# Side-chain replacements in a minibinder against Stentor eIF4E

The binder covers a largely helical surface of eukaryotic translation initiation factor 4E (eIF4E) from Stentor coeruleus, where aromatic and aliphatic side chains lie among polar residues and adjoining loops. All structures and binding effects described here come from computation, and none is an experimental measurement.

Target sequence: MEHELENSWTLYVTKQRTVQGFEKNKKEWEDRLTKIHTFGTVESFWSVHNNLRSPSEMTNDRGDYYLFKDMILPEWEDELNVGGGSLILNFDPFKADEVWSKIQLSLIGNFYPEFARYICGVELAIRKNRFKIAIWISDVDVEIARKLANEVKAAVEVLSLEFRKHTTGDKIEFSIK

Starting binder, 63 residues: VSEAISALFERQLAILEETNERLGGRNPALARLIAEVRANPDEYKTLDGLLELQKASREFARQ

The two are predicted to dock like this:
Amino acid sequence: MEHELENSWTLYVTKQRTVQGFEKNKKEWEDRLTKIHTFGTVESFWSVHNNLRSPSEMTNDRGDYYLFKDMILPEWEDELNVGGGSLILNFDPFKADEVWSKIQLSLIGNFYPEFARYICGVELAIRKNRFKIAIWISDVDVEIARKLANEVKAAVEVLSLEFRKHTTGDKIEFSIK
Amino acid sequence: VSEAISALFERQLAILEETNERLGGRNPALARLIAEVRANPDEYKTLDGLLELQKASREFARQ
């Protein structure tokens, strides 16, 4: 008997383009988005998670990984329809594997039930010698986002978090340490 | 503890036990870990605990 998760989730990957390959429009980006697995049970999550490489094993790759609730694409049009943003985690690069694993576990395990309906997914961006981990959330009051950020910080070992709206991406709405 | 956290824990523990059986019980560190986890489940039904079990599962699977 399989044990259902609170939500179904889909893992996506994109590859970074070479210096010659520029994204010309949203459709070209969507065409590079590859669905790896969709899972909604504890058993299927562990089957996927235990066989994936960690961020540190992928440092020579360039790409983005997205663990998103099923039916939510990791793209701005879904997020922009609700006016969402990102909680960006700032962490010791040597802890990237731990942070990535803890975030995924905390989301699929429903560790933030008061905020669950606002959580869209989590992004891991792998660049040469750099990692970005960001939780994407739907349009909410900034104070709700701050409360979630505090719960995430308490659950995961990170240096700080900052929140940015996708539509005004160069403005930090808040930062917590 | 949510139902999902408990189910994640039980499944991860089952994976460790399947690995131990595949190795014929010949890995004392794995056997000790399983015994400790069964004796202290609440310590492992946390984010840190689940991460520890996942890391162990990957490490022992390589043997």
């Amino acid at each position: 008997m399989e044990h259902e998760l609170e939500n179904s989730w889909t893992l996506y990957v994109t590859k970074q383009r070479t210096v010659q390959g520029f994204e010309k429009n949203k459709k070209e980006w969507e065409d590079r988005l590859t669905k790896i697995h969709t899972f909604g049970t504890v058993e299927s999550f562990w089957s996927v998670h235990n066989n994936l490489r960690s961020p540190s094993e992928m440092t020579n790759d360039r790409g983005d990984y997205y663990l998103f609730k099923d039916m939510i694409l990791p793209e701005w049009e879904d997020e922009l329809n609700v006016g969402g943003g990102s909680l960006i985690l700032n962490f010791d690069p040597f802890k990237a594997d731990e942070v990535w694993s803890k975030i995924q576990l905390s989301l699929i395990g429903n560790f933030y039930p008061e905020f669950a309906r606002y959580i869209c997914g989590v992004e891991l961006a792998i660049r040469k010698n750099r990692f970005k981990i960001a939780i994407w959330i739907s349009d909410v009051d900034v104070e709700i986002a701050r409360k979630l950020a505090n719960e995430v910080k308490a659950a995961v070992e990170v240096l700080s978090l900052e929140f940015r709206k996708h539509t005004t991406g160069d403005k930090i709405e808040f930062s917590i340490k | 503890v949510s139902e999902a956290i408990s189910a994640l824990f039980e499944r991860q523990l089952a994976i460790l036990e399947e690995t131990n059986e595949r190795l014929g019980g010949r890995n004392p560190a794995l056997a000790r870990l399983i015994a400790e986890v069964r004796a202290n489940p609440d310590e492992y039904k946390t984010l840190d605990g689940l991460l520890e079990l996942q890391k162990a599962s990957r490490e022992f699977a390589r043997q």

The binder meets the target through its first and third helices. Each variant is made from, and compared with, the current lead, which is initially the starting binder. Replacements always refer to binder residues.

## Leu47Tyr

Leu47Tyr is predicted to impair binding severely. In the lead, this third-helix leucine rests against target Lys102, Leu105, Ser106, Phe111 and Ala155. The variant cannot be placed reliably on the target, which suggests that a rigid ring with a polar hydroxyl fits this largely nonpolar pocket poorly.

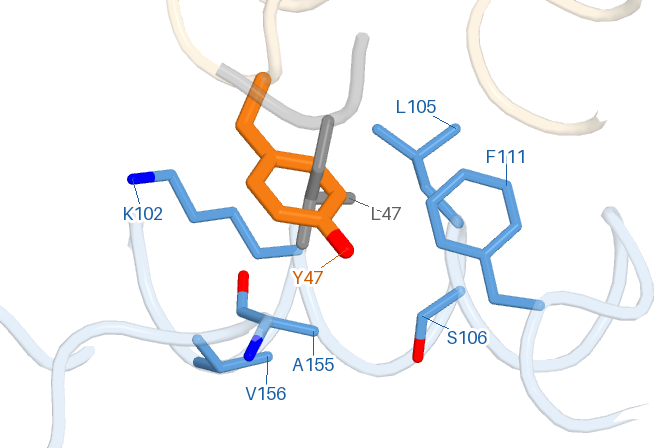
Leu47Tyr near target Lys102, Leu105 and Phe111, with the old side chain in gray, the new one in orange and target residues in blue. Each close-up shows one of several predicted models, with close polar atoms joined by dashes; the text goes by what most predictions agree on, which may be fewer bonds.

## Leu47Phe/Arg58Lys

Computed binding goes down with Leu47Phe/Arg58Lys. Binder Arg58, also in the third helix, normally hydrogen-bonds to the backbone of target Leu52 and forms a salt bridge with target Glu57. Lysine keeps the charge with less hydrogen-bonding capacity, while phenylalanine brings another ring to position 47. The binding mode becomes uncertain, and the two effects cannot be separated.

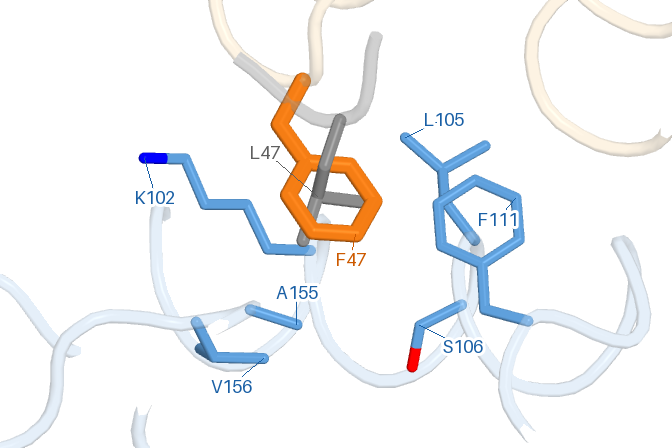
Leu47Phe beside target Leu105, Phe111 and Ala155.

## Leu47Ala

Leu47Ala lowers predicted binding, and no dependable arrangement of the complex emerges. A methyl group probably cannot span the space between target Leu105, Phe111 and Ala155 as leucine does, so reducing bulk appears costly here too.

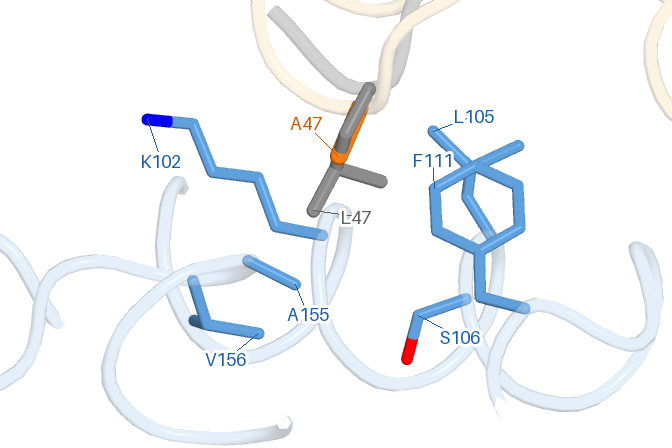
Leu47Ala with target Lys102, Leu105 and Phe111.

## Leu8Ile/Arg58Val

The pair Leu8Ile/Arg58Val is predicted to impair binding. Binder Leu8, in the first helix, touches target Val42 and Trp46, with a backbone hydrogen bond to the latter. Isoleucine moves the branch closer to the backbone, and valine cannot make the polar contacts of binder Arg58. Either could be responsible, as the modelled complex is too uncertain to interpret.

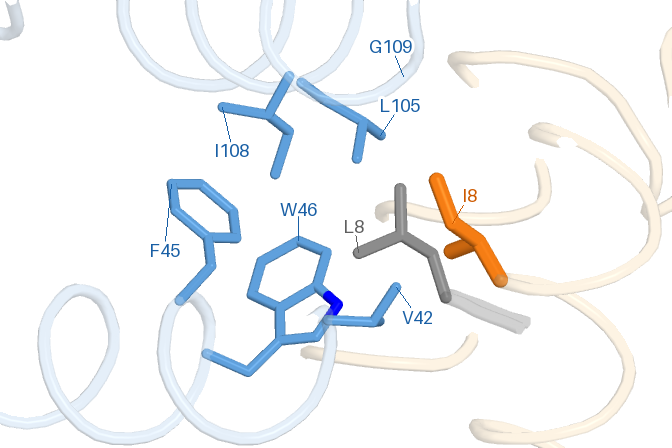
Leu8Ile near target Val42, Phe45 and Trp46.

## Ile5Asn

Ile5Asn leaves computed binding essentially unchanged. Asparagine lies against target Phe111 as isoleucine does, suggesting that this first-helix position does not strictly need a hydrophobic side chain. The replacement is not kept.

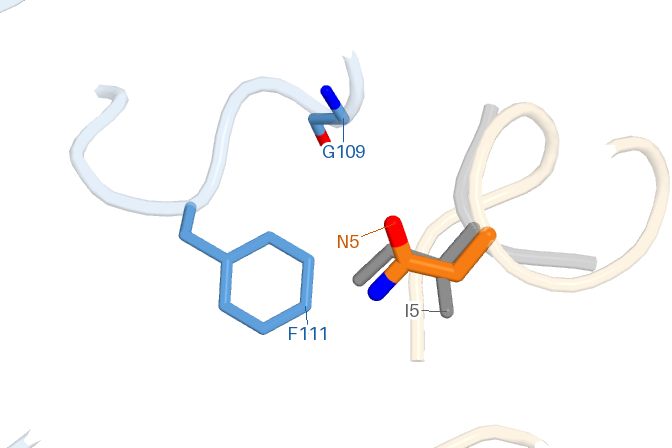
Ile5Asn beside target Gly109 and Phe111.

## Arg58His

Predicted binding holds about level with Arg58His. The hydrogen bond to the target Leu52 backbone and the salt bridge to target Glu57 give way to packing against target Asn50. The arginine contacts thus seem dispensable or compensated in this background, and the lead stays the same.

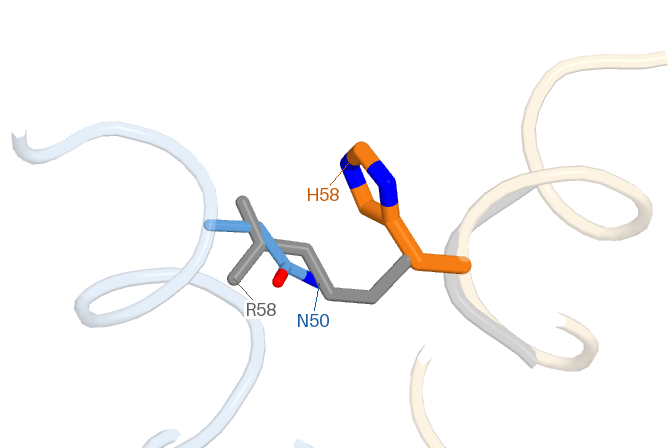
Arg58His near target Asn50, with the old binder superimposed on the new pose.

## Arg62Asn

Arg62Asn makes no appreciable difference to computed binding. Arginine at the end of the third helix pairs with target Glu57, whereas asparagine has no persistent partner. An exposed salt bridge competes with water and may contribute little. The replacement is not adopted.

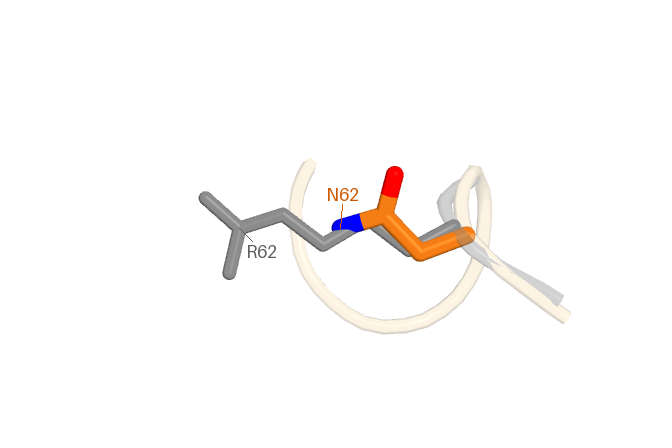
Arg62Asn with the old binder superimposed on the new pose and no target residue near enough to draw.

## Ala4Glu

Ala4Glu is predicted to improve binding greatly and becomes the current lead. Alanine, early in the first helix, touches target Gly109; glutamate keeps that contact and extends to target Asn110. Elsewhere, binder Ile5 reaches target Gly109, binder Gln12 hydrogen-bonds to target Asn50, and binder Gln54 to the backbone of target His49. Binder Ile15 leaves target Trp46.

The new carboxylate sits near target Glu6, a pairing that should be repulsive. The gain may therefore reflect the longer reach along the target loop and better seating of both helices.

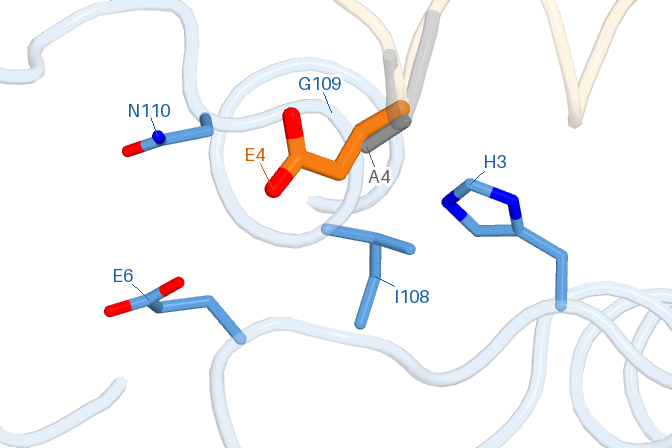
Ala4Glu with target Glu6, Gly109 and Asn110.

## Glu3Asp/Leu8Tyr

Computed binding falls sharply with Glu3Asp/Leu8Tyr, and the binder's position becomes uncertain. In the lead, binder Glu3 only grazes target His3, while binder Leu8 now nestles among target Val42, Phe45, Trp46 and Ile108. Crowding by tyrosine is the likelier cause, although the shorter aspartate is not tested alone.

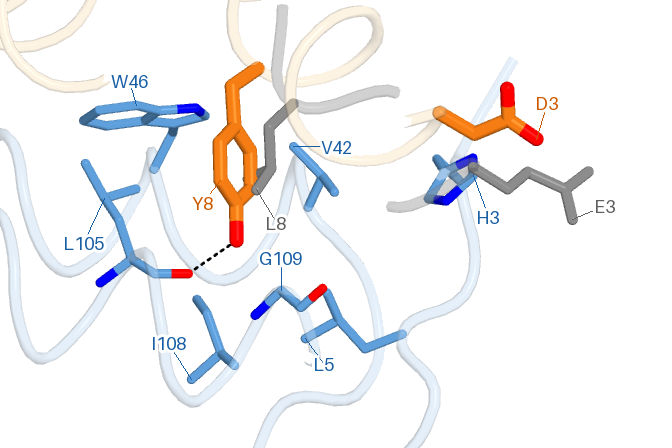
Glu3Asp/Leu8Tyr near target His3, Val42, Trp46 and Ile108.

## Leu8Ala

Leu8Ala causes a large drop in predicted binding, with no well-defined complex. Alanine retains the backbone that hydrogen-bonds to target Trp46 but lacks most of the side chain that meets target Val42, Phe45 and Ile108. This single replacement points to hydrophobic filling as an important role of binder Leu8.

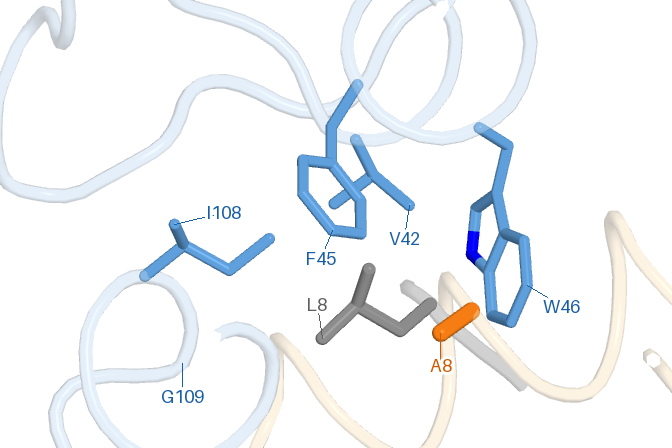
Leu8Ala among target Val42, Phe45, Trp46 and Ile108.

## Leu47Ile/Arg58His

Leu47Ile/Arg58His is predicted to impair binding strongly. Isoleucine keeps most of the leucine contacts but misses target Leu105. Histidine still touches target Asn50 but lacks the arginine's hydrogen bonds to the backbone of target Asn50 and Leu52. The hydrogen bonds from binder Gln12 and Gln54 also disappear. Since Arg58His alone is neutral in the starting binder, suspicion falls on isoleucine, though the background has changed.

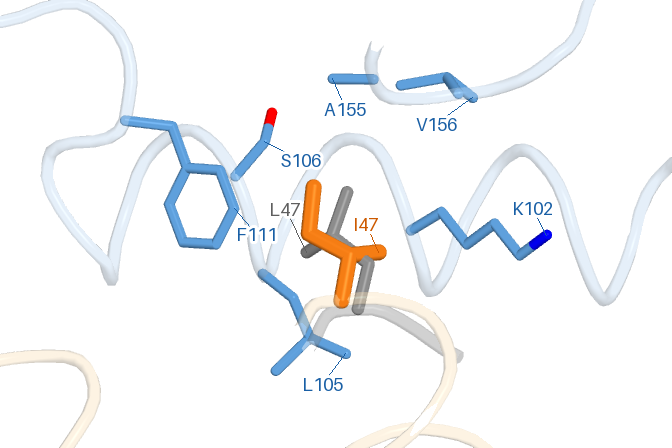
Leu47Ile beside target Lys102, Leu105 and Phe111.

## Leu8Ala/Arg11Lys

With Leu8Ala/Arg11Lys, computed binding goes down steeply. Binder Arg11 lies along target Val42, Glu43 and Trp46, one helical turn from binder Leu8. The variant has no trustworthy placement, as with Leu8Ala alone, so lysine offers no rescue and its own effect remains unknown.

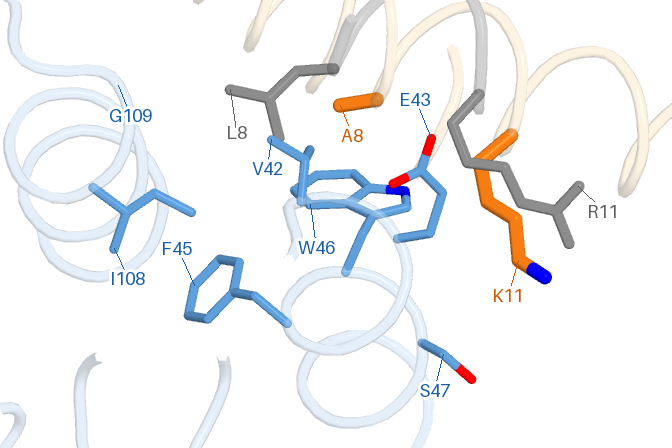
Leu8Ala/Arg11Lys near target Val42, Glu43, Phe45 and Trp46.

## Leu47Val

Leu47Val greatly weakens predicted binding. Valine still touches target Lys102, Ser106 and Phe111 but falls short of target Leu105 and Ala155. Binder Glu4, Gln12 and Leu51 also lose their respective contacts with target Asn110, Asn50 and Glu98. Hydrophobicity alone appears insufficient: a shorter side chain, branched near the backbone, may unsettle the wider interface.

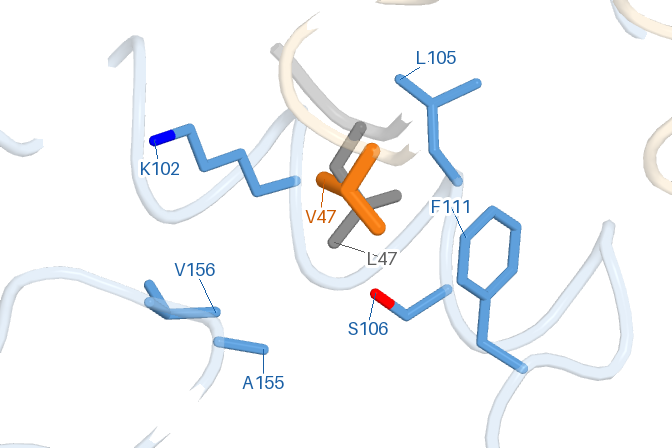
Leu47Val with target Leu105, Phe111 and Ala155.

## Leu8Trp/Leu47Pro

A large loss of computed binding follows Leu8Trp/Leu47Pro. Tryptophan touches target His3, Val42 and Trp46, but gives up target Phe45, Ile108 and the backbone hydrogen bond. Proline, which can distort a helix, loses target Leu105 and Ser106. The binder shifts, drawing its Glu4 away from target Gly109 and Asn110. Both hydrophobic sites are disturbed, so neither replacement can be singled out.

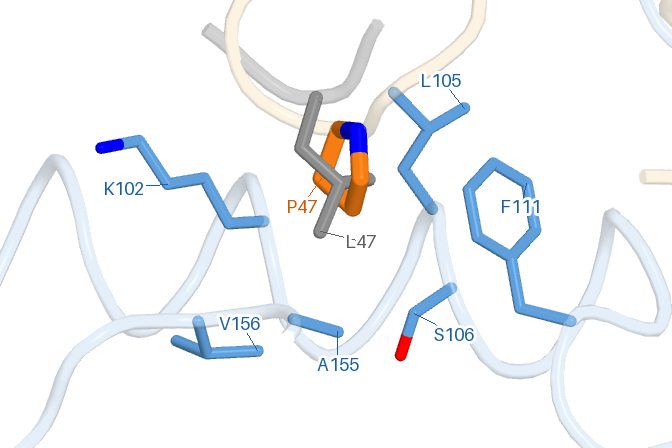
Leu47Pro near target Lys102, Leu105 and Phe111.

## Leu47Met/Leu51Ala

Leu47Met/Leu51Ala is predicted to impair binding. Flexible methionine reaches target Val156 but misses target Leu105, while alanine, a turn further along, keeps target Lys102 and loses target Glu98. Binder Gln54 gains a hydrogen bond to target Ser101 and binder Arg62 pairs with target Glu57, but binder residues 2, 4 and 5 lose contacts with the target's Gly109–Asn110 loop. The exchange seems unfavorable overall, and either replacement may contribute.

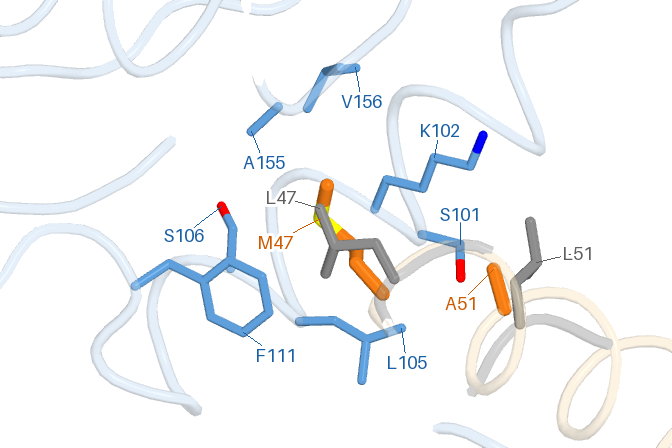
Leu47Met/Leu51Ala with target Ser101, Lys102, Leu105 and Val156.

## Ser2Thr

Computed binding goes up with Ser2Thr, which joins Ala4Glu in the current lead. Both serine and threonine, in the loop before the first helix, hydrogen-bond to the backbone of target Gly109. The unchanged contacts do not explain the gain; the added methyl group might steady the local conformation.

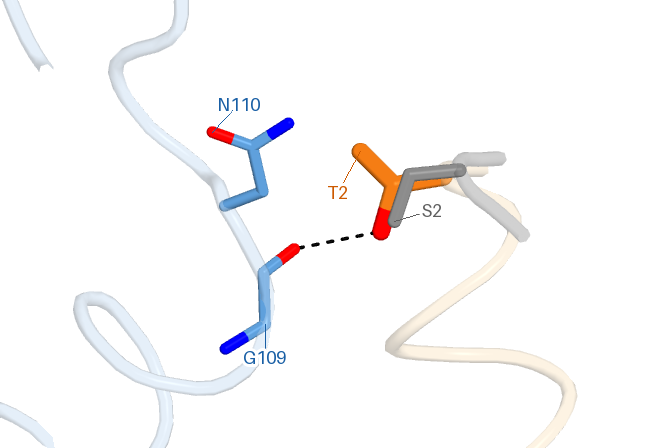
Ser2Thr beside target Gly109 and Asn110.

## Ile5Met/Arg11Val

Ile5Met/Arg11Val is predicted to improve binding, and both replacements enter the current lead. Methionine preserves the contacts with target Gly109 and Phe111. Valine retains target Val42, Glu43 and Trp46 and adds target His3, which binder Glu3 no longer touches. Binder Leu8 also gains target Leu105. A compact nonpolar residue may suit a site where arginine packs without forming a salt bridge, but neither replacement is tested alone.

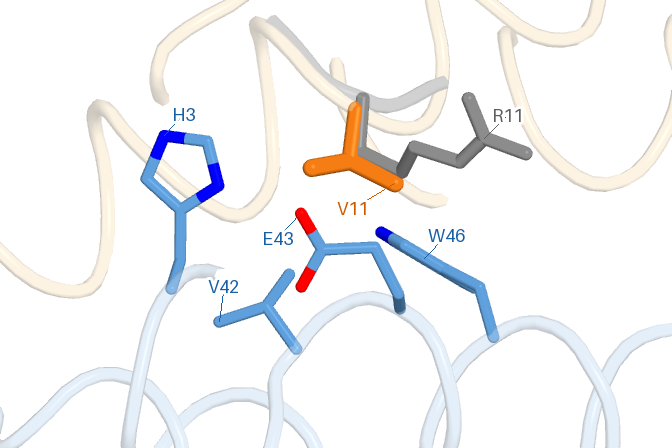
Arg11Val with target His3, Val42, Glu43 and Trp46.

## Leu51Val

Leu51Val has little effect on predicted binding and is not carried forward. In the lead, leucine touches target Glu98; valine touches target Lys102 instead. Trading one flexible, charged neighbor for another suggests that this position is less constrained than binder position 47.

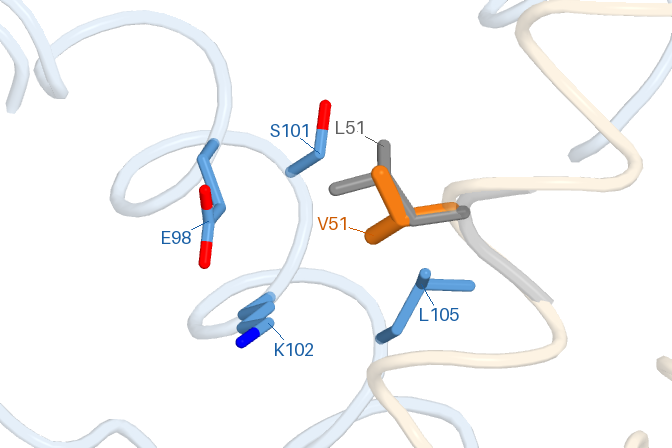
Leu51Val near target Glu98 and Lys102.

## The final design and what the target favors

The best design is Ser2Thr/Ala4Glu/Ile5Met/Arg11Val. Its computed binding is far stronger than that of the starting binder, and its interface is modelled with confidence.

Final binder: VTEEMSALFEVQLAILEETNERLGGRNPALARLIAEVRANPDEYKTLDGLLELQKASREFARQ

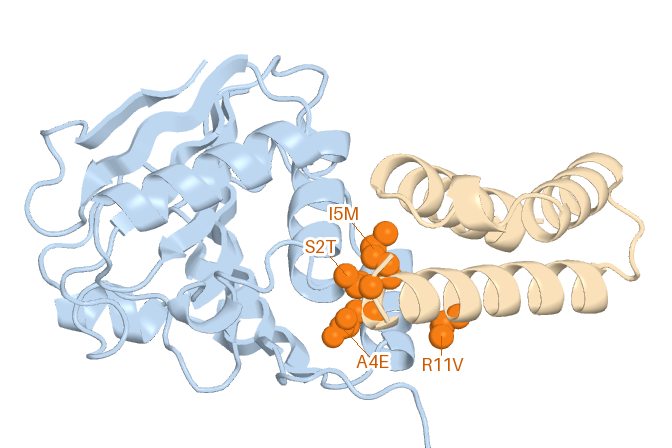
The final complex, with the target in pale blue, the binder in pale orange and side chains that differ from the start as orange spheres.

The predictions favor leucine at binder positions 8 and 47. Binder Leu8 fills the site formed by target Val42, Phe45, Trp46, Leu105 and Ile108, and binder Leu47 fits among target Lys102, Leu105, Ser106, Phe111 and Ala155. Every variant that alters either leucine lowers computed binding, although many carry a second replacement. Wherever a replacement at position 47 yields an interpretable complex, its contact with target Leu105 is missing.

Along the target loop from Gly109 to Phe111, the predictions favor a hydrogen-bonding threonine at binder position 2 and the reach of glutamate at position 4, the largest single gain despite a nearby like charge. Nonpolar methionine at position 5 and valine at position 11 are favored as a pair. Binder Gln12 and Gln54 supply hydrogen bonds to target Asn50 and the His49 backbone, and binder Asp48 pairs with target Lys102, but these positions are not varied.

Binder positions 5, 51, 58 and 62 each tolerate a single replacement in the background tested, so the salt bridges to target Glu57 appear to be a low priority. What the predictions disfavor is changing the size or shape of the two anchoring leucines, whether to alanine, an aromatic ring or a side chain branched close to the backbone.